Researcher: The surface this antibody Fv covers is a patch of strands and an adjoining loop on a HicB-like antitoxin.

The target sequence is MKTYSINVARDGKWWMVEIPEIDGLTQARRISEIEDMARSFIAVDTNTPISEVAVKIAKVKVGDLGDVAPRARKIVAERTAAEAAAAAALEDLTALARALTEAQVPVRDSAALLDVSPQRVSQLSNA

The starting binder is VH: QITLKESGPTLVKPTQTLTLTCTVSGFSLTTYAVHWIRQPPGKALEWLGVIDRNGDTNYNAAFMSRLTITKDNSKNQVVLTMNNMDPVDTATYYCARSGMIDYYFPYWGQGTLVTVSS VL: DIQMTQSPSSLSASVGDRVTITCKASQDIDNNLAWYQQKPGKAPKLLIYQASSRFTGVPDRFSGSGYGTDFTFTISSLQPEDIATYFCQQYFDTPLTFGQGTKLEIK

How do they meet?

Modeller: I number each chain sequentially and mark binder residues HC for heavy or LC for light; unmarked residues are the target's. In CDR-H3, HC Met100 rests on Met16 and Leu25, while HC Ile101 lies over Asn7, Val8, Ala9 and Lys61. Salt bridges join HC Arg53 to Asp11, HC Arg97 to Asp23, and HC Asp102 to Lys59. Every structure and every effect on binding here is computed, not measured.

Researcher: Is binding better after HC M100F + LC N32L, or not?

Modeller: Predicted better, yes, and this becomes the parent sequence, the one later swaps build on. HC Phe100 keeps methionine's contacts with Met16 and Leu25 and its backbone hydrogen bond to Glu18, and adds packing against Glu18. A broad ring plausibly suits that greasy patch. In CDR-L1, LC Leu32 gives up asparagine's hydrogen bond to Lys59. The swaps come together, so neither gets sole credit.

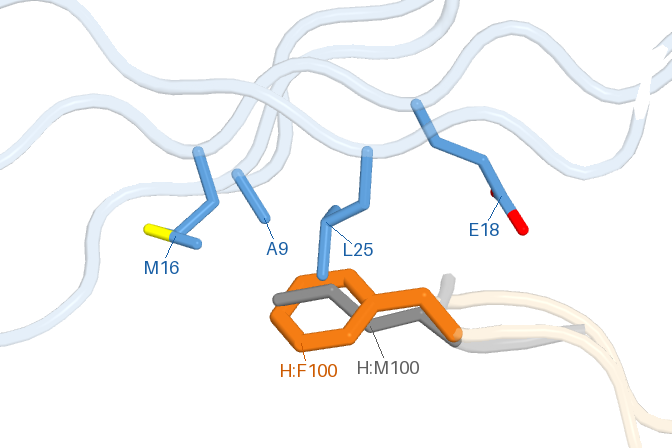
HC M100F, with the old side chain gray, the new one orange, and target Ala9, Met16, Glu18 and Leu25 blue. Only one of the repeated predictions is pictured each time, with dashes for its possible hydrogen bonds; some don't hold up in repeat predictions, and the text doesn't count them.

Researcher: Evaluate HC G99A + LC Y49R: better binder, worse binder, or equivalent?

Modeller: A better binder in the prediction, so both join the parent sequence. HC Ala99 in CDR-H3 only grazes Glu18 and Asp23, though it may stiffen the loop compared with glycine. In the framework, LC Arg49 stays against Pro20 but loses tyrosine's contacts with Glu21. Its charge may suit this acidic neighbourhood, but the contacts don't clearly explain the gain.

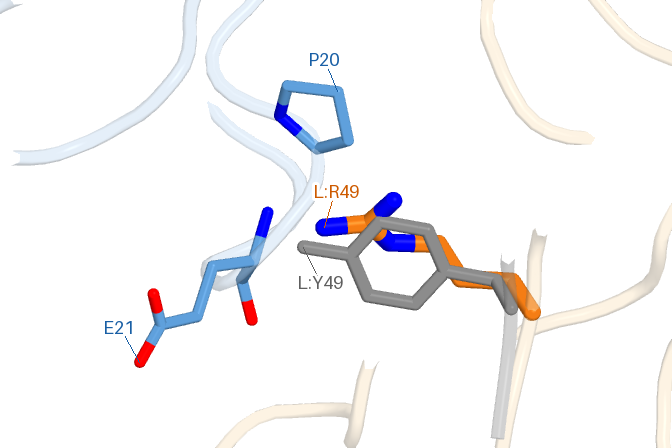
LC Y49R beside target Pro20 and Glu21.

Researcher: Does HC I101P + HC Y107D + LC R49Q help or hurt?

Modeller: It hurts predicted binding badly, and the parent sequence stays. Beforehand, HC Ile101 touches Asn7, Glu18 and Lys61, HC Tyr107 touches Asp23, and LC Arg49 touches Pro20. The variant cannot be placed reliably. Proline may distort CDR-H3, and aspartate may repel Asp23.

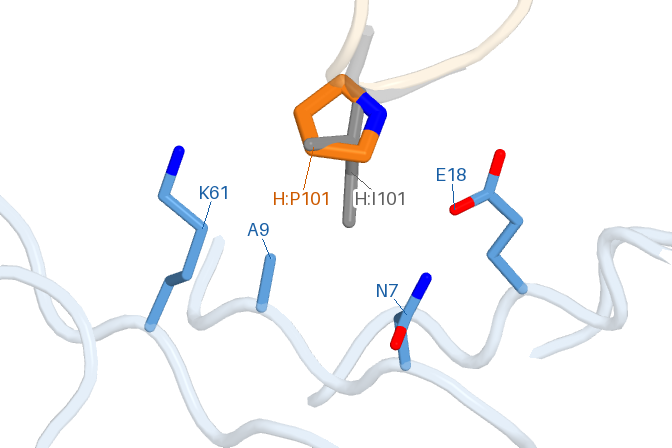
HC I101P laid onto the parent's pose, with target Asn7, Ala9, Glu18 and Lys61.

Researcher: What is the net effect of altering the parent sequence with HC A99L + LC L32H + LC F55M?

Modeller: A net gain in computed binding, and all three carry forward. HC Leu99 packs against Glu18 and Pro20, apparently filling space alanine leaves open. LC His32 restores a hydrogen bond to Lys59, while LC Met55 in CDR-L2 loses phenylalanine's contacts with Glu21 and Asp23. HC Ile101 also picks up Val8, Ala9 and a backbone hydrogen bond to Glu18, so several changes could contribute.

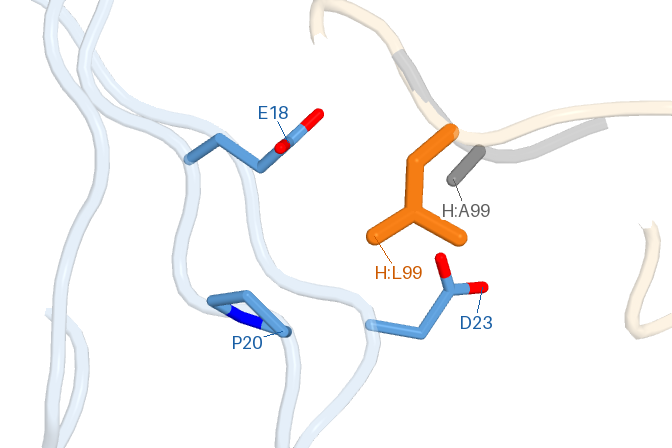
HC A99L with target Glu18, Pro20 and Asp23.

Researcher: Would you expect HC Y32V + HC I101H to destabilise the complex?

Modeller: Yes, I expect it to be greatly destabilised, so neither is kept. In the parent, HC Tyr32 of CDR-H1 leans on Leu25, and HC Ile101 covers Asn7 through Ala9 and Glu18. No trustworthy arrangement emerges afterwards. Valine may be too short, and a polar histidine ring may fit the strand poorly.

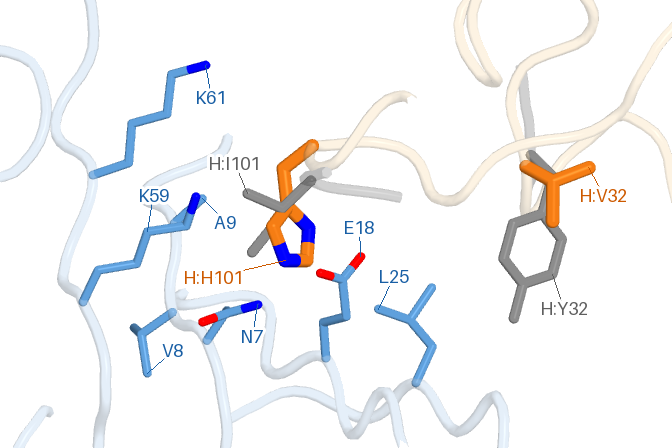
HC Y32V + HC I101H laid onto the parent's pose, with target residues including Asn7, Val8, Ala9, Glu18 and Leu25.

Researcher: I only have budget for variants that improve binding. Does HC L99S + LC R49Y qualify?

Modeller: It doesn't; predicted binding falls steeply. HC Ser99 trades leucine's packing on Glu18 and Pro20 for a hydrogen bond to Glu18, while LC Tyr49 still meets Pro20. HC Ile101 loses its backbone bond to Glu18, and HC Asp102 its bond to Asn7. I infer that the new polar contacts fail to compensate for a less well seated loop.

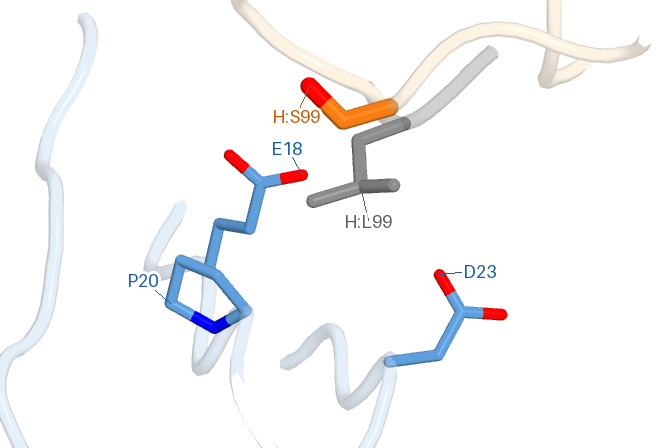
HC L99S with target Glu18, Pro20 and Asp23.

Researcher: Is binding better after HC F100R + LC H32N + LC R49Y?

Modeller: No, it's predicted to be worse, and the parent sequence stands. HC Arg100 gains a salt bridge to Asp11 and still touches Leu25, but leaves Met16. The LC swaps preserve their contacts with Lys59 and Pro20. Covering Met16 may be worth more than another charge pair, though losing LC Arg49 could also matter.

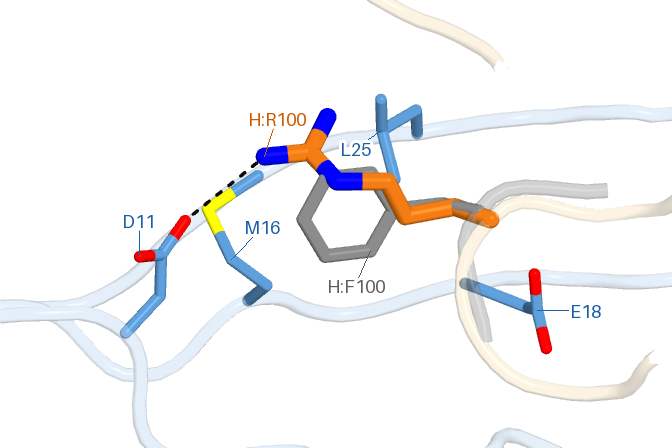
HC F100R with target Asp11, Met16, Glu18 and Leu25.

Researcher: How does HC R97K + HC I101V come out: better, worse, or equivalent?

Modeller: A far worse binder as modelled, so it is dropped. HC Lys97 keeps the bridge to Asp23. HC Val101 holds Asn7 and Glu18 but no longer reaches Val8 or Ala9. That lost reach is a plausible cause, although lysine may also be an imperfect substitute for arginine's broad charged group.

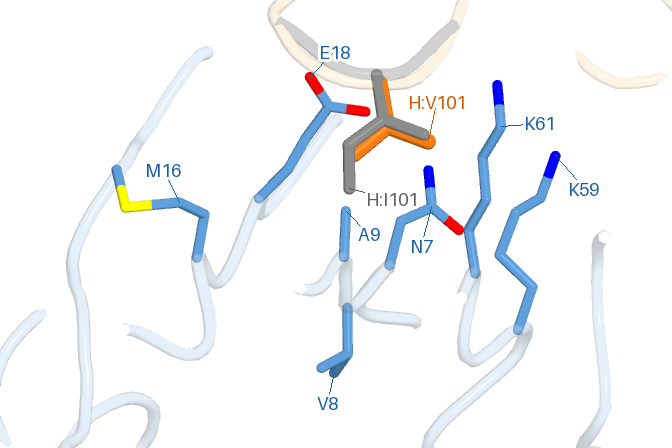
HC I101V with target residues including Asn7, Val8, Ala9 and Glu18.

Researcher: Does HC L99A + LC Q50D help or hurt?

Modeller: Neither; predicted binding is about the same, and the parent sequence is retained. HC Ala99 loses leucine's packing and merely brushes Glu18. In CDR-L2, LC Asp50 bridges to Lys59, where glutamine only skims Asn7, and HC Asp102 gains a bridge to Lys61. The new charge pairs may offset the lost packing.

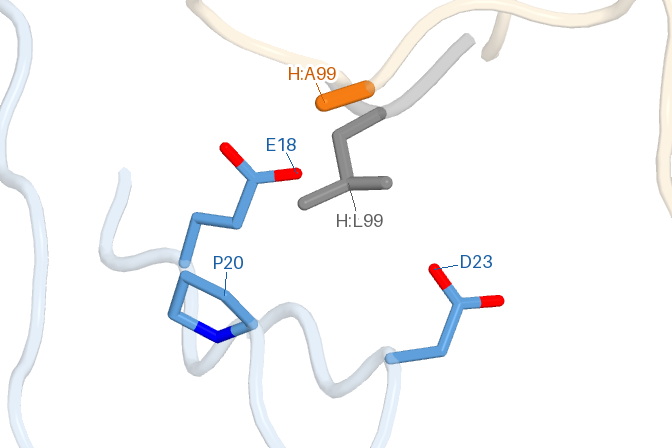
HC L99A with target Glu18, Pro20 and Asp23.

Researcher: What is the net effect of HC Y32V + HC F100V + HC Y107H?

Modeller: A large net loss in computed binding, so nothing carries forward. This step replaces the rings covering Leu25 and Met16, along with the tyrosine that hydrogen-bonds to Asp23. The resulting pose is too uncertain to read, but the valines may leave that nonpolar patch poorly covered.

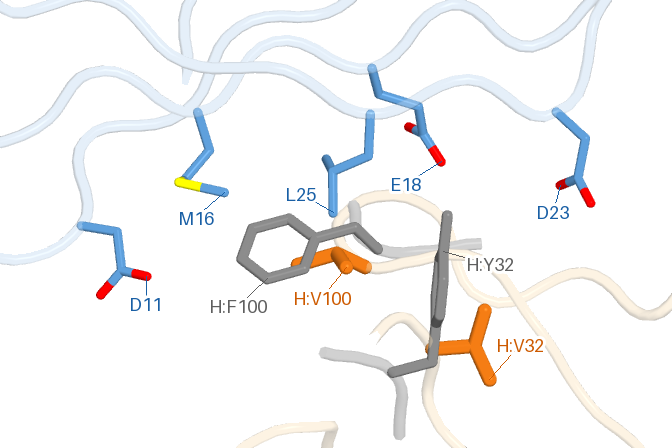
HC Y32V + HC F100V with target Asp11, Met16, Glu18, Asp23 and Leu25.

Researcher: Would you expect HC L99S + HC Y104R + LC H32E to destabilise the complex?

Modeller: Yes, severely by the prediction, and it is set aside. HC Arg104 bridges to Glu18, where tyrosine hardly reaches Pro20, and LC Glu32 turns the hydrogen bond with Lys59 into a salt bridge. However, HC Ser99 loses leucine's packing, and HC Ile101 again loses its backbone bond to Glu18. Added salt bridges seem insufficient when the loop's fit changes this way.

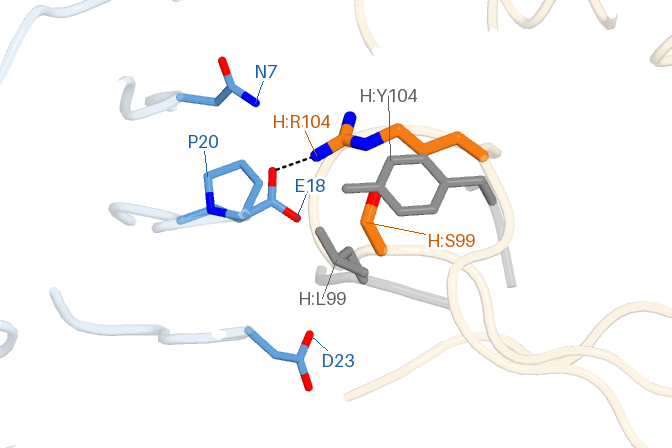
HC L99S + HC Y104R with target Asn7, Glu18, Pro20 and Asp23.

Researcher: Does HC D102I + LC R49K qualify for my budget?

Modeller: It doesn't; modelled binding drops sharply. HC Asp102 sits near the like-charged Glu18, but it also bonds to Asn7 and pairs with Lys59, which isoleucine's side chain cannot do. Those losses may outweigh any relief from repulsion. Without a dependable pose, I can't say whether LC Lys49 still meets Pro20.

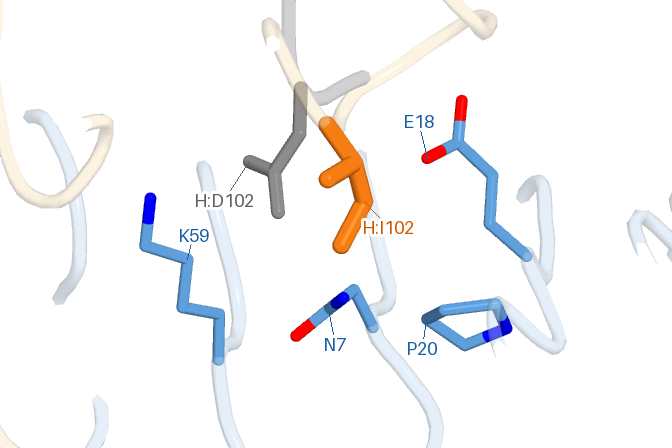
HC D102I with target Asn7, Glu18, Pro20 and Lys59.

Researcher: Is binding better after HC R53N + HC L99F, or not?

Modeller: Not better. It's predicted to be much worse, so the parent sequence holds. In CDR-H2, HC Asn53 loses the salt bridge to Asp11. HC Phe99 touches Glu18 and Pro20 as leucine does, but HC Ile101 loses packing on Glu18 and HC Asp102 its bond to Asn7. The missing bridge, crowding by the ring, or both could be responsible.

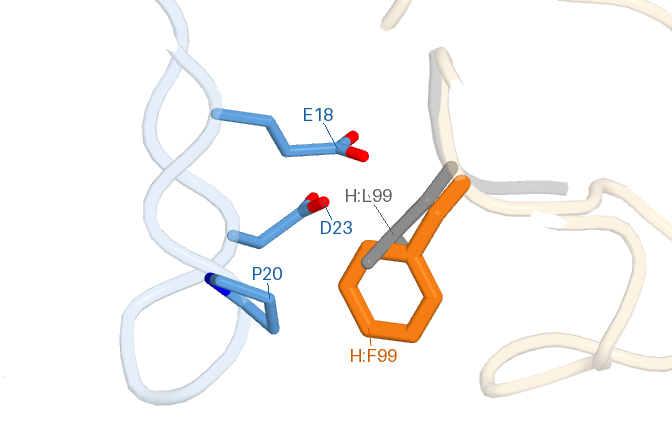
HC L99F with target Glu18, Pro20 and Asp23.

Researcher: Evaluate HC Y32M + LC R49M + LC Q50H: better, worse, or equivalent?

Modeller: A much worse binder by prediction, and it isn't adopted. The original residues rest on Leu25, rest on Pro20 and skim Asn7, respectively. The variant has no convincing placement, so contacts can't identify the cause. Losing an aromatic ring and a positive charge may both count.

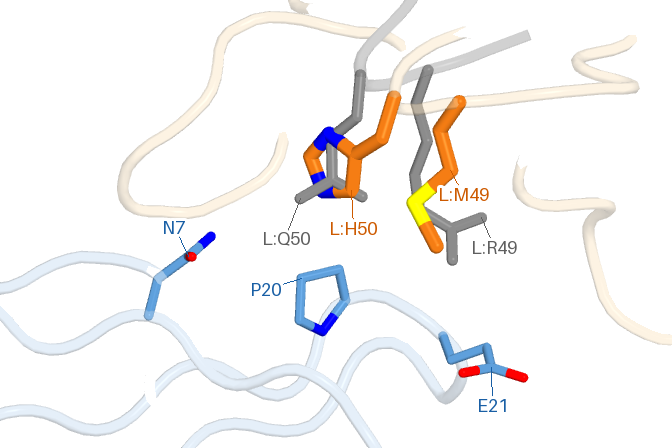
LC R49M + LC Q50H with target Asn7, Pro20 and Glu21.

Researcher: Which design is best overall?

Modeller: The one carrying HC G99L + HC M100F + LC N32H + LC Y49R + LC F55M relative to the start. Its predicted binding is far better, with moderate confidence in the interface.

Its sequence is VH: QITLKESGPTLVKPTQTLTLTCTVSGFSLTTYAVHWIRQPPGKALEWLGVIDRNGDTNYNAAFMSRLTITKDNSKNQVVLTMNNMDPVDTATYYCARSLFIDYYFPYWGQGTLVTVSS VL: DIQMTQSPSSLSASVGDRVTITCKASQDIDNHLAWYQQKPGKAPKLLIRQASSRMTGVPDRFSGSGYGTDFTFTISSLQPEDIATYFCQQYFDTPLTFGQGTKLEIK

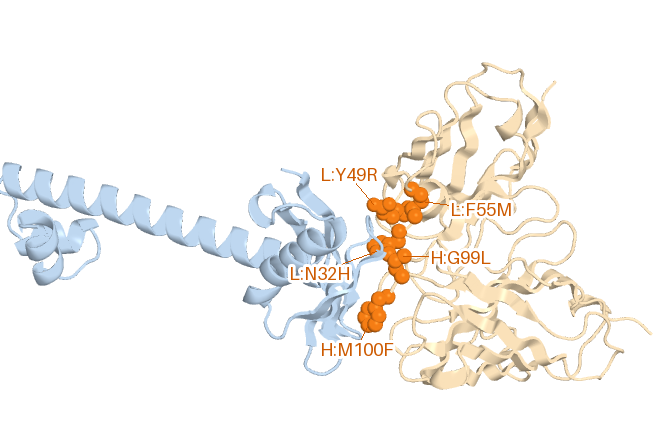
The whole final complex, target pale blue and binder pale orange, with side chains that differ from the start as orange spheres.

Researcher: What does this target want from a binder?

Modeller: The predictions favor a nonpolar CDR-H3 core: HC Leu99 against Glu18 and Pro20, aromatic HC Phe100 over Met16 and Leu25, and HC Ile101 reaching along Asn7 to Ala9, with backbone hydrogen bonds to Glu18. Around it, they favor complementary charges: HC Arg53 for Asp11, HC Arg97 for Asp23, and HC Asp102 for Lys59. The rim has HC Tyr32 on Leu25, HC Tyr107 bonding to Asp23, LC His32 bonding to Lys59, and LC Arg49 on Pro20.

They disfavor variants that make the core polar, shorten HC Ile101, strip the aromatic rings or remove existing salt bridges. Alanine at HC position 99 is tolerated alongside LC Asp50, but extra charge pairs are no guarantee of improvement. Since every step combines swaps, each single-position preference remains an inference.